# Substitutions in a nanobody against an Agrobacterium DUF7352 protein

The target is a DUF7352 domain-containing protein from Agrobacterium.

Target sequence: MAIAVHKQSIDLNKDVQSDSTVTLKLPPWSEILAIAEQEVGSGRLAVWYRCNPGLPSDCDRTIHVVGIGHPCPPKVKARYISTILLHGGSLVLHFFEEAA

Starting nanobody, numbered sequentially along the chain: DVQLVESGGGSVQAGGSLRLSCAASGRTSSINNYAWFRQAPGKEREFVVAIDLEWDRISYADSVKGRFTISVDNAKDTVYLQMNSLKPEDTAVYYCAALVDDRETGEYDLYWGLGTQVTVSS

Here is the predicted structure of the unmutated complex.
């Protein structure tokens, strides 16, 4: 069985909930590696993760999208993933994963 | 070099509860992940719940959220699945899984138990 790096897309306009979260379905025990804009200026983000592709993508993973000056996730175990600069740097978003 | 033995399966009526146990033996200090899967006759193996011990992250399948609870007793190398409010569709063989995932050495070894039968009658 081979561990692989897979990718899913996030559309900031469609996939972000009213509470500023995105839920991904990933295989069990996946490790989120990075979130970035795959093509500069597109507004479409990629999430890369290390996974066992033989396992089903049934695990919910919650990611918080945090702008500058807004509260960080209150969970003690939230883990930083990435910071993304959009619109030439005028919009800065930070991504944290919610832990259990 | 890891063995998993499930126990605690049986028959119950709908609405009932069962607690499954999974005893790990062998190279158990290397285990950093556990899960429960299940398989009903004629169906593919279905994810139930996973726990990542390094990040304390638990993920439940939608079909069991709020009814099932995973826990781990590291002193006993034992994983539990508390199953409440059981439904006939929970009838399956339940499998314990353990993972050794050493990112520094590249070791990735997935181990499965032999399974324990759970039958829920209406």
């Amino acid at each position: 069985m081979a561990i692989a790096v897979h990718k899913q897309s996030i559309d900031l306009n469609k996939d972000v909930q009213s509470d500023s979260t995105v839920t991904l379905k990933l295989p069990p025990w996946s490790e989120i590696l990075a979130i970035a804009e795959q093509e500069v200026g597109s507004g479409r983000l990629a999430v890369w993760y290390r996974c066992n592709p033989g396992l089903p993508s049934d695990c919910d993973r919650t990611i918080h999208v945090v702008g500058i000056g807004h509260p960080c996730p209150p969970k003690v175990k939230a883990r930083y993933i990435s910071t993304i600069l959009l619109h030439g740097g005028s919009l800065v978003l930070h991504f944290f994963e919610e832990a259990a | 070099d890891v063995q998993l033995v499930e126990s605690g399966g049986g028959s119950v009526q709908a609405g009932g509860s069962l607690r499954l146990s999974c005893a790990a033996s062998g190279r158990t200090s290397s285990i950093n992940n556990y899960a429960w899967f299940r398989q009903a006759p004629g169906k593919e193996r279905e994810f139930v719940v996973a726990i990542d011990l390094e990040w304390d992250r638990i993920s439940y399948a939608d079909s069991v959220k709020g009814r099932f609870t995973i826990s781990v007793d590291n002193a006993k190398d034992t994983v539990y699945l508390q199953m409440n409010s059981l439904k006939p569709e929970d009838t399956a063989v339940y499998y314990c899984a353990a993972l050794v995932d050493d990112r520094e050495t590249g070791e990735y070894d997935l181990y499965w138990g032999l399974g324990t039968q759970v039958t829920v009658s209406s």

All structures and binding outcomes here are computed predictions, with no measurements behind them.

Design 1. Val100Arg + Tyr108Glu alters the binder's CDR3 loop, where Val100 has no steady target contact and Tyr108 lies against the target's Met1, Ile3 and Asn52. Predicted binding is weaker than for the parent, the best design so far, which here is the starting sequence. The variant cannot be placed confidently on the target. Trading an aromatic ring for a charge beside nonpolar residues may be costly, but either substitution could be responsible.

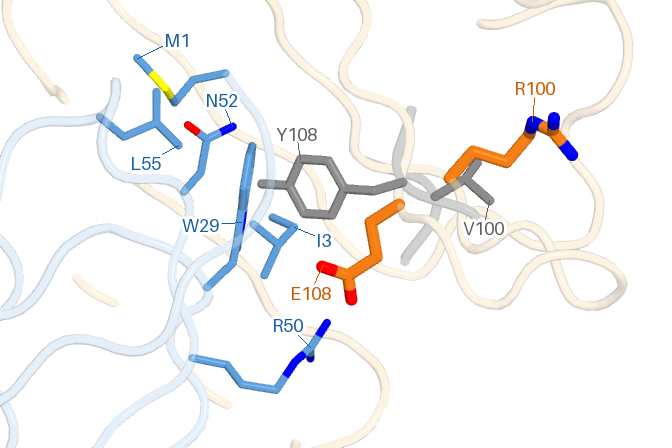
Val100Arg + Tyr108Glu near target Met1, Ile3, Trp29 and Asn52, with old side chains gray, new ones orange and target residues blue. Only one of the repeated predictions is pictured each time, with dashes for its possible hydrogen bonds; the text counts only contacts that most of the models share.

Design 2. Arg103Tyr replaces a CDR3 arginine that rests against the target's Glu31 and forms a salt bridge with it, while sitting near the like-charged target Arg50. Predicted binding is much weaker. No reliable pose emerges, but a reasonable inference is that pairing with Glu31 is worth more than relieving repulsion from Arg50.

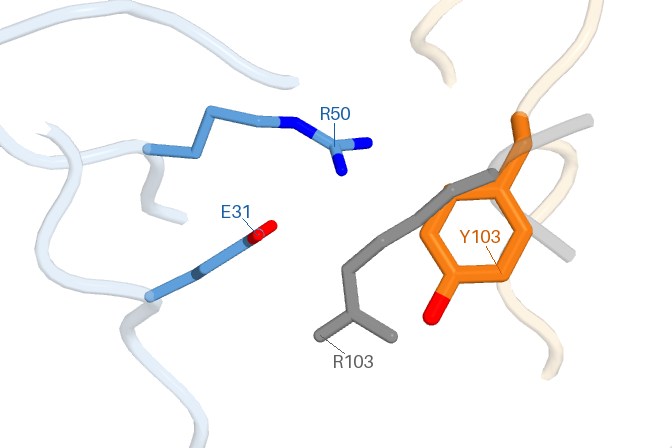
Arg103Tyr with target Glu31 and Arg50.

Design 3. Asp101Glu + Arg103Thr changes both CDR3 salt bridges, from Asp101 to target Arg50 and from Arg103 to target Glu31. The result is weaker predicted binding, again without a dependable pose. Glutamate keeps the charge on a longer side chain, whereas threonine gives up the charge altogether; their effects cannot be separated here.

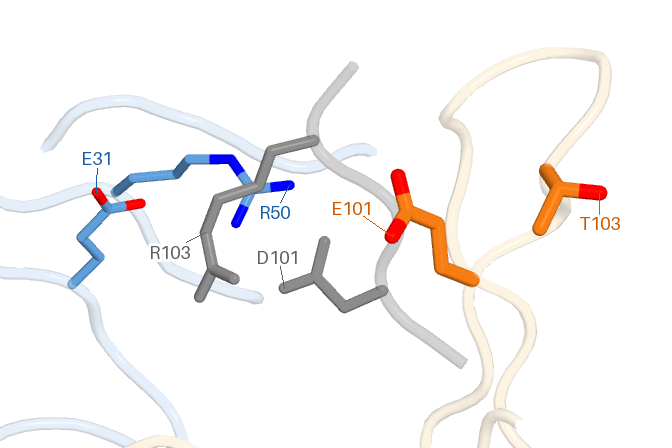
Asp101Glu + Arg103Thr, laid onto the parent's pose, with target Glu31 and Arg50.

Design 4. Leu99Asn puts a polar amide in place of a CDR3 leucine that touches the target's Trp29. Predicted binding is stronger, and this design becomes the parent. Asn99 still meets Trp29, and binder Ser59 gains a hydrogen bond to the backbone of target Asp60. Meanwhile, binder Ala50 leaves Trp29, binder Asp62 loses its salt bridge to target Lys25, and binder Arg103 fits less closely against target Glu31 while still pairing with it. These mixed changes do not clearly explain the gain.

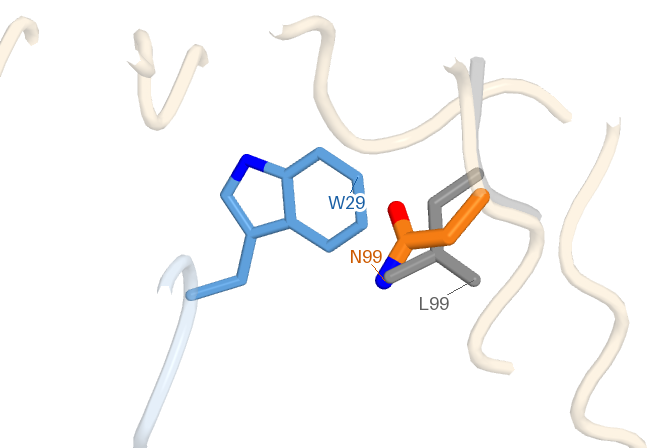
Leu99Asn beside target Trp29.

Design 5. Arg103Tyr is made in the new parent, where the arginine still bridges to target Glu31 near target Arg50. Binding is predicted to be weaker. The tyrosine only grazes Arg50, and binder Ile51 loses a backbone hydrogen bond to target Trp29. A neutral ring apparently cannot make up for the lost charge pair.

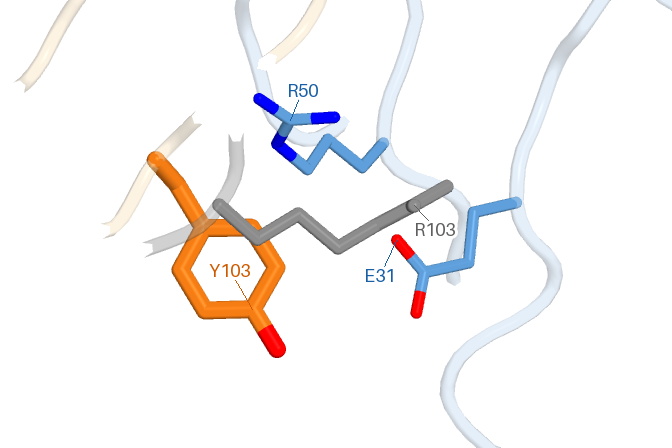
Arg103Tyr alongside target Glu31 and Arg50.

Design 6. Ser59Glu + Asp101Ala replaces a CDR2 serine that touches target Cys59 and hydrogen-bonds to the backbone of target Asp60, along with the aspartate paired with target Arg50. Predicted binding is far weaker, and the pose is uncertain. Alanine cannot form a salt bridge, and glutamate would bring negative charge near Asp60, so either could hurt.

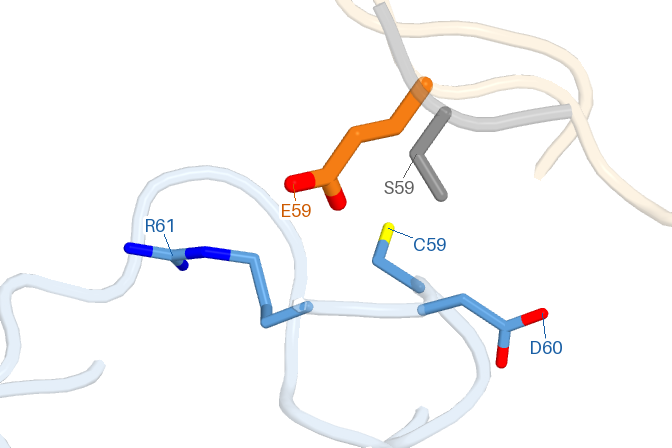
Ser59Glu with target Cys59, Asp60 and Arg61.

Design 7. Ser59Gly + Leu110Ile removes the same serine's side chain from beside target Cys59 and Asp60, and reshapes a CDR3 leucine lying against target Trp29 and Leu55. The pair gives stronger predicted binding, and both substitutions are carried forward. Gly59 only brushes the serine's former partners, while Ile110 keeps the leucine's. Binder Tyr60 gains a backbone-to-backbone hydrogen bond with target Asp60, and binder Asp62 regains target Lys25. At target Trp29, binder Ala97 makes contact and binder Ile51 loses its backbone bond. Glycine may let the backbones approach and isoleucine may fit better, but this design cannot divide the credit.

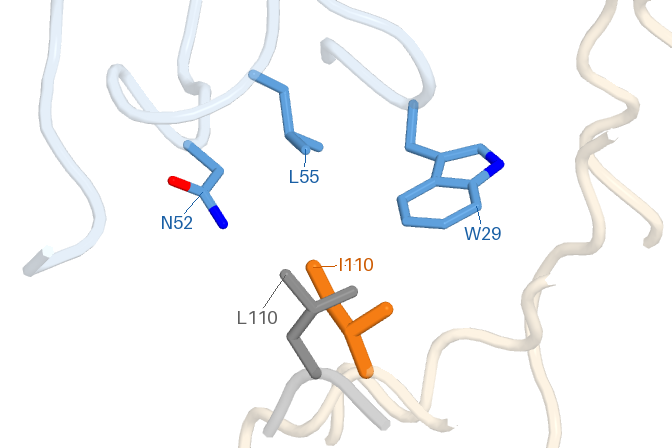
Leu110Ile with target Trp29, Asn52 and Leu55.

Design 8. Arg57Ile replaces a CDR2 arginine that forms a salt bridge with target Glu97 but also sits close to target Arg61 and Arg79. Predicted binding is stronger, making this the new parent. Ile57 nestles against the target's Arg61, Arg79, Glu97 and Ala99, while binder Phe37 loses touch with target Pro56. Less repulsion and broader packing probably outweigh the lost salt bridge. Charged side chains have hydrocarbon stems, so a patch rich in them can still suit a nonpolar partner.

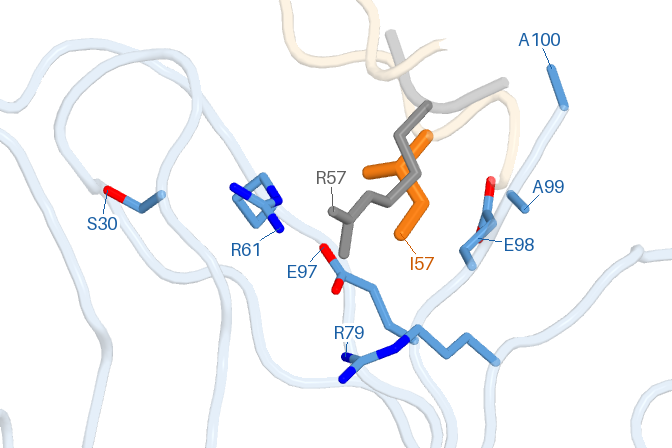
Arg57Ile among target Arg61, Arg79, Glu97 and Ala99.

Design 9. Tyr108Gln replaces the tyrosine that lies against target Met1, Ile3 and Asn52 and hydrogen-bonds to Asn52. Much weaker binding is predicted. Gln108 keeps the contacts with Ile3 and Asn52, including the hydrogen bond, and new backbone bonds join it to Met1 and binder Gly106 to Ile3. The ring's packing seems to matter more than these added bonds, although the contacts hardly explain so large a loss.

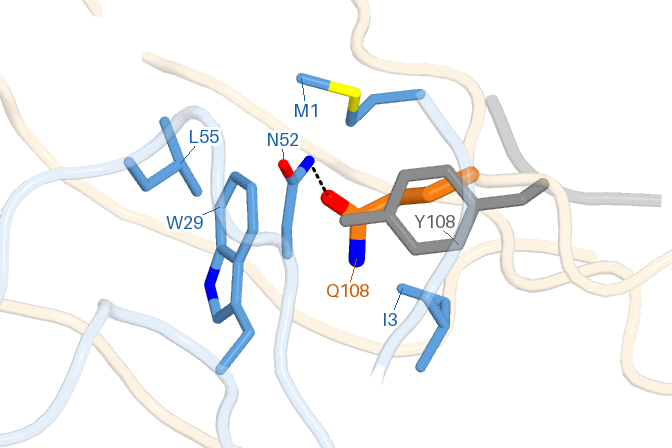
Tyr108Gln with target Met1, Ile3, Trp29, Asn52 and Leu55.

Design 10. Arg103Tyr + Gly106Phe puts two aromatic rings into CDR3. In the parent, Arg103 pairs with target Glu31 and leans on target Arg50, while Gly106 has no lasting contact. Predicted binding comes out far weaker. Tyr103 finds no steady partner, and Phe106 only skims target Met1 and Ile3. Binder Asp101 also loses its bridge to Arg50, and binder Ile110 leaves target Leu55. The rings appear to offer little in return for the lost salt bridges.

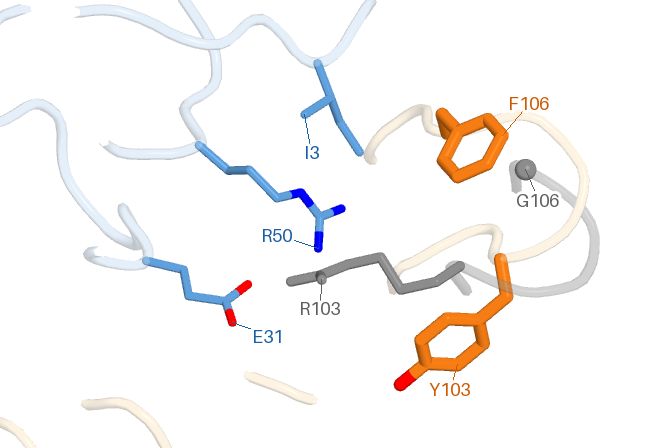
Arg103Tyr + Gly106Phe with target Ile3, Glu31 and Arg50.

Design 11. Tyr34Met + Tyr108Gln changes a CDR1 tyrosine whose backbone hydrogen-bonds to target Trp29, and the tyrosine against target Met1, Ile3 and Asn52. Predicted binding is much weaker. Met34 preserves the backbone bond, and Gln108 forms the same hydrogen bonds as in design 9. Packing is lost between binder Arg103 and target Arg50, and between binder Ile110 and target Leu55. Since Tyr108Gln alone causes a large loss, it is probably enough to account for this one.

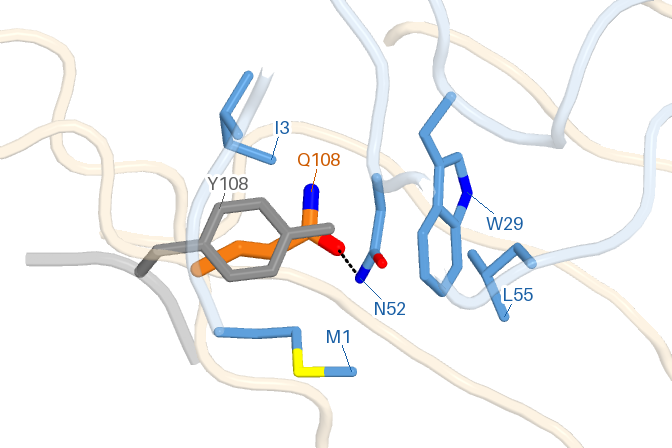
Tyr108Gln near target Met1, Ile3, Asn52 and Leu55.

Design 12. Asn33Gly removes a CDR1 side chain that rests on target Trp29. Predicted binding is essentially unchanged, and the parent stays. Gly33 makes only glancing contact with Trp29. Binder Phe37 and Ala50 pick up target Pro56 and Pro28, respectively, while binder Tyr108 loses target Met1. These shifts may cancel, or the asparagine may simply contribute little.

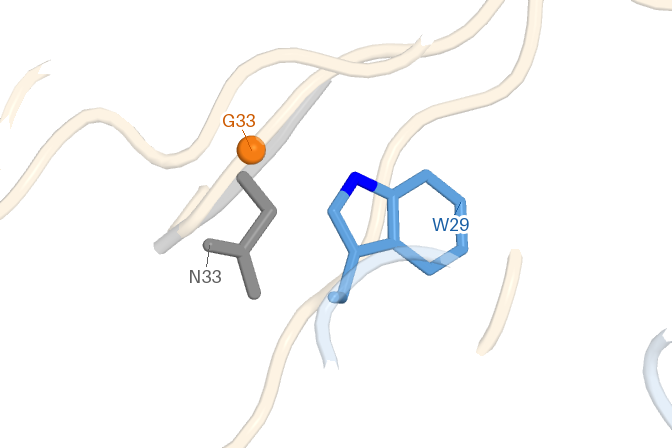
Asn33Gly beside target Trp29.

Design 13. Asn33Gly + Tyr34Met alters neighbors that both meet target Trp29, the first by packing and the second through its backbone. Predicted binding stays about the same, so neither is kept. Gly33 scarcely reaches Trp29, Met34 retains the hydrogen bond, and the proline contacts of design 12 reappear. A backbone bond needs no particular side chain, which probably explains the tolerance at position 34.

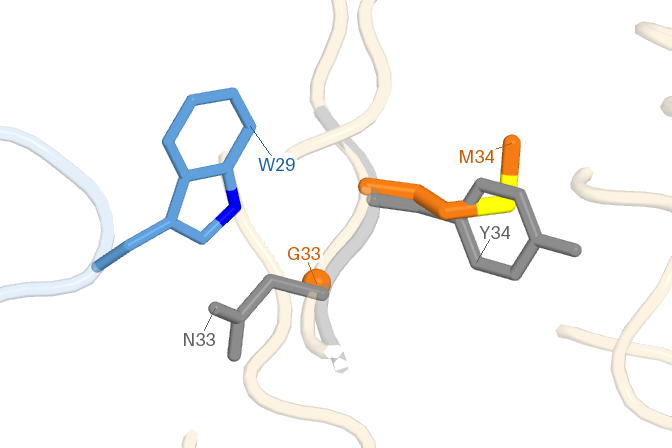
Asn33Gly + Tyr34Met with target Trp29.

Design 14. Arg103Tyr + Tyr108Gln replaces the arginine at target Glu31 and Arg50 together with the tyrosine at target Met1, Ile3 and Asn52. The combination has weaker predicted binding. Tyr103 just brushes Arg50, binder Asp101 loses its salt bridge, and Gln108 makes the same contacts as in design 9. The loss is smaller than for Tyr108Gln alone, which the contacts do not explain; the effects of substitutions need not add up.

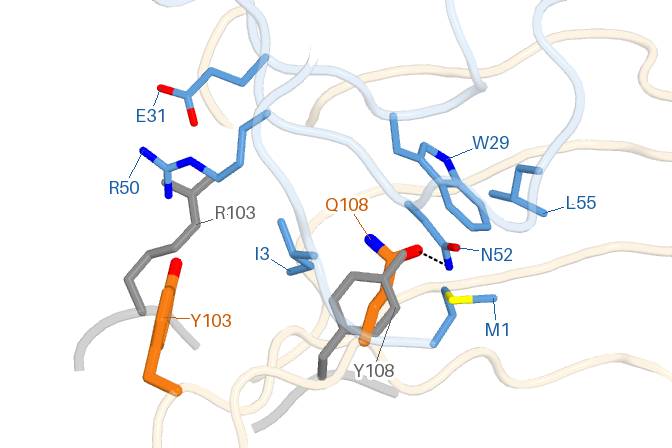
Arg103Tyr + Tyr108Gln with target Met1, Ile3, Glu31, Arg50 and Asn52.

Design 15. Ile110Thr puts a smaller, more polar residue where isoleucine touches target Trp29 and Leu55. Predicted binding becomes far weaker. Thr110 keeps Trp29 but loses Leu55, and binder Tyr108 no longer rests on target Met1. Threonine branches at the same carbon as isoleucine, so the likely shortfall is in nonpolar bulk.

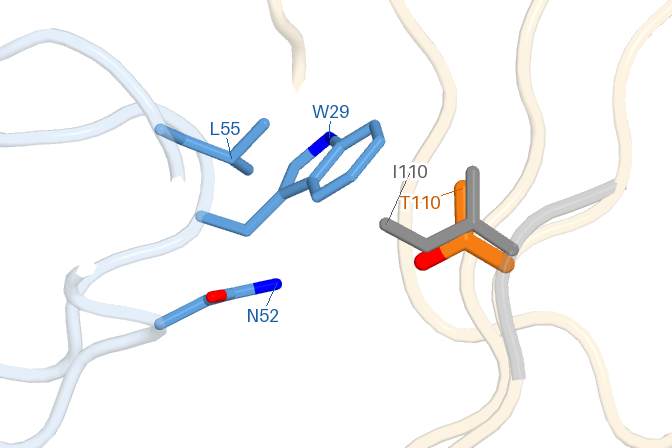
Ile110Thr with target Trp29, Asn52 and Leu55.

Design 16. Arg103Tyr + Tyr108Trp replaces the partner of target Glu31 and enlarges the ring against target Met1, Ile3 and Asn52. Binding is predicted to be much weaker. Tyr103 has only slight contact with target Arg50. Trp108 spreads over target Ile3, Trp29, Cys51 and Asn52 and forms a backbone bond with Met1, but lacks the hydrogen bond to Asn52. Binder Gly106 and Glu107 also gain contacts, with Ile3 and Met1 respectively. The wider contact apparently fails to offset the lost salt bridge, though tryptophan may carry a cost of its own.

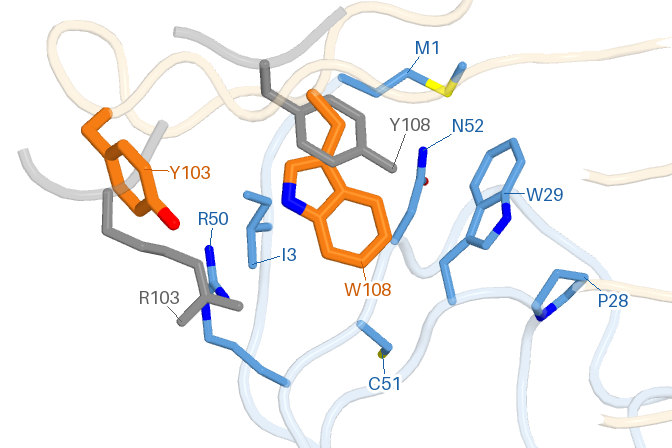
Arg103Tyr + Tyr108Trp with target Met1, Ile3, Trp29, Arg50, Cys51 and Asn52.

Design 17. Ile110Leu restores the starting residue where isoleucine spans target Trp29 and Leu55. Predicted binding is weaker. In this setting Leu110 reaches only Trp29. The two residues are isomers, so shape probably makes the difference, which suggests that Leu110Ile contributes to the gain in design 7.

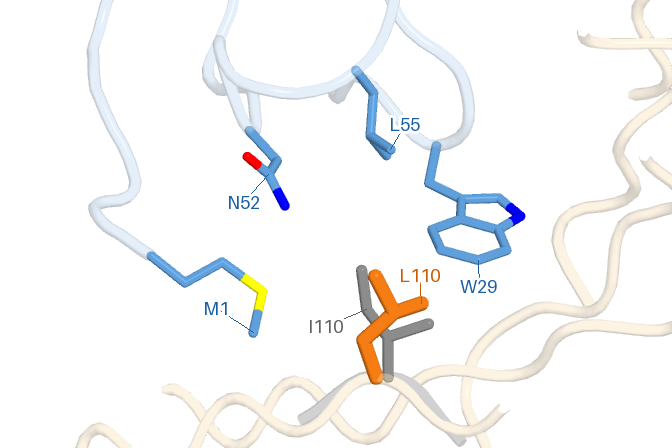
Ile110Leu with target Met1, Trp29, Asn52 and Leu55.

The best design overall is design 8, carrying Arg57Ile + Ser59Gly + Leu99Asn + Leu110Ile. Its predicted binding is far stronger than that of the starting nanobody, and its interface is modelled with confidence.

Final sequence: DVQLVESGGGSVQAGGSLRLSCAASGRTSSINNYAWFRQAPGKEREFVVAIDLEWDIIGYADSVKGRFTISVDNAKDTVYLQMNSLKPEDTAVYYCAANVDDRETGEYDIYWGLGTQVTVSS

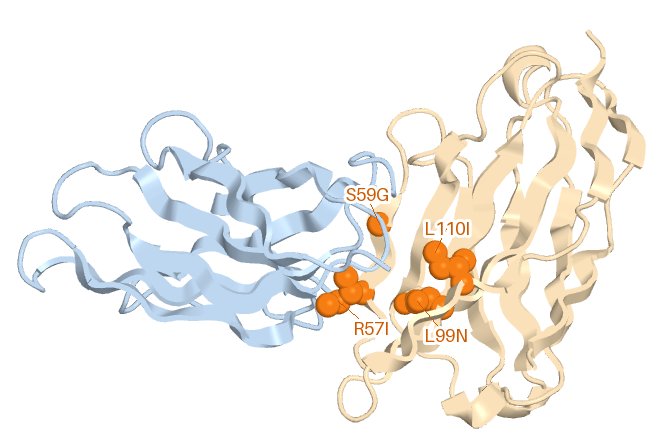
The final complex, with the target pale blue, the binder pale orange and the side chains that differ from the start as orange spheres.

The predictions favor a binder that surrounds the target's Trp29, here using positions 33 to 35, 97, 99 and 110. Isoleucine, which also reaches target Leu55, is preferred at 110 over leucine and especially over threonine. Asparagine does better than leucine at 99, for unclear reasons. Position 33 tolerates glycine, alone or with methionine at 34.

Elsewhere in CDR3, they favor keeping a positive Arg103 opposite target Glu31, and Tyr108 with its ring and hydrogen bond at target Met1, Ile3 and Asn52. Binder Asp101 opposite target Arg50 also seems worth keeping, although it is never changed alone. In CDR2, they favor nonpolar isoleucine at 57, beside the target's Arg61 and Arg79. Glycine at binder position 59 accompanies backbone pairing with target Asp60, but its own contribution is untested.

By these predictions, the things to avoid are arginine at binder position 57, loss of the charge at 103, glutamine at 108 and a small polar residue at 110. Added hydrogen bonds or contacts do not by themselves bring stronger predicted binding, and each salt bridge is best judged together with the charges around it.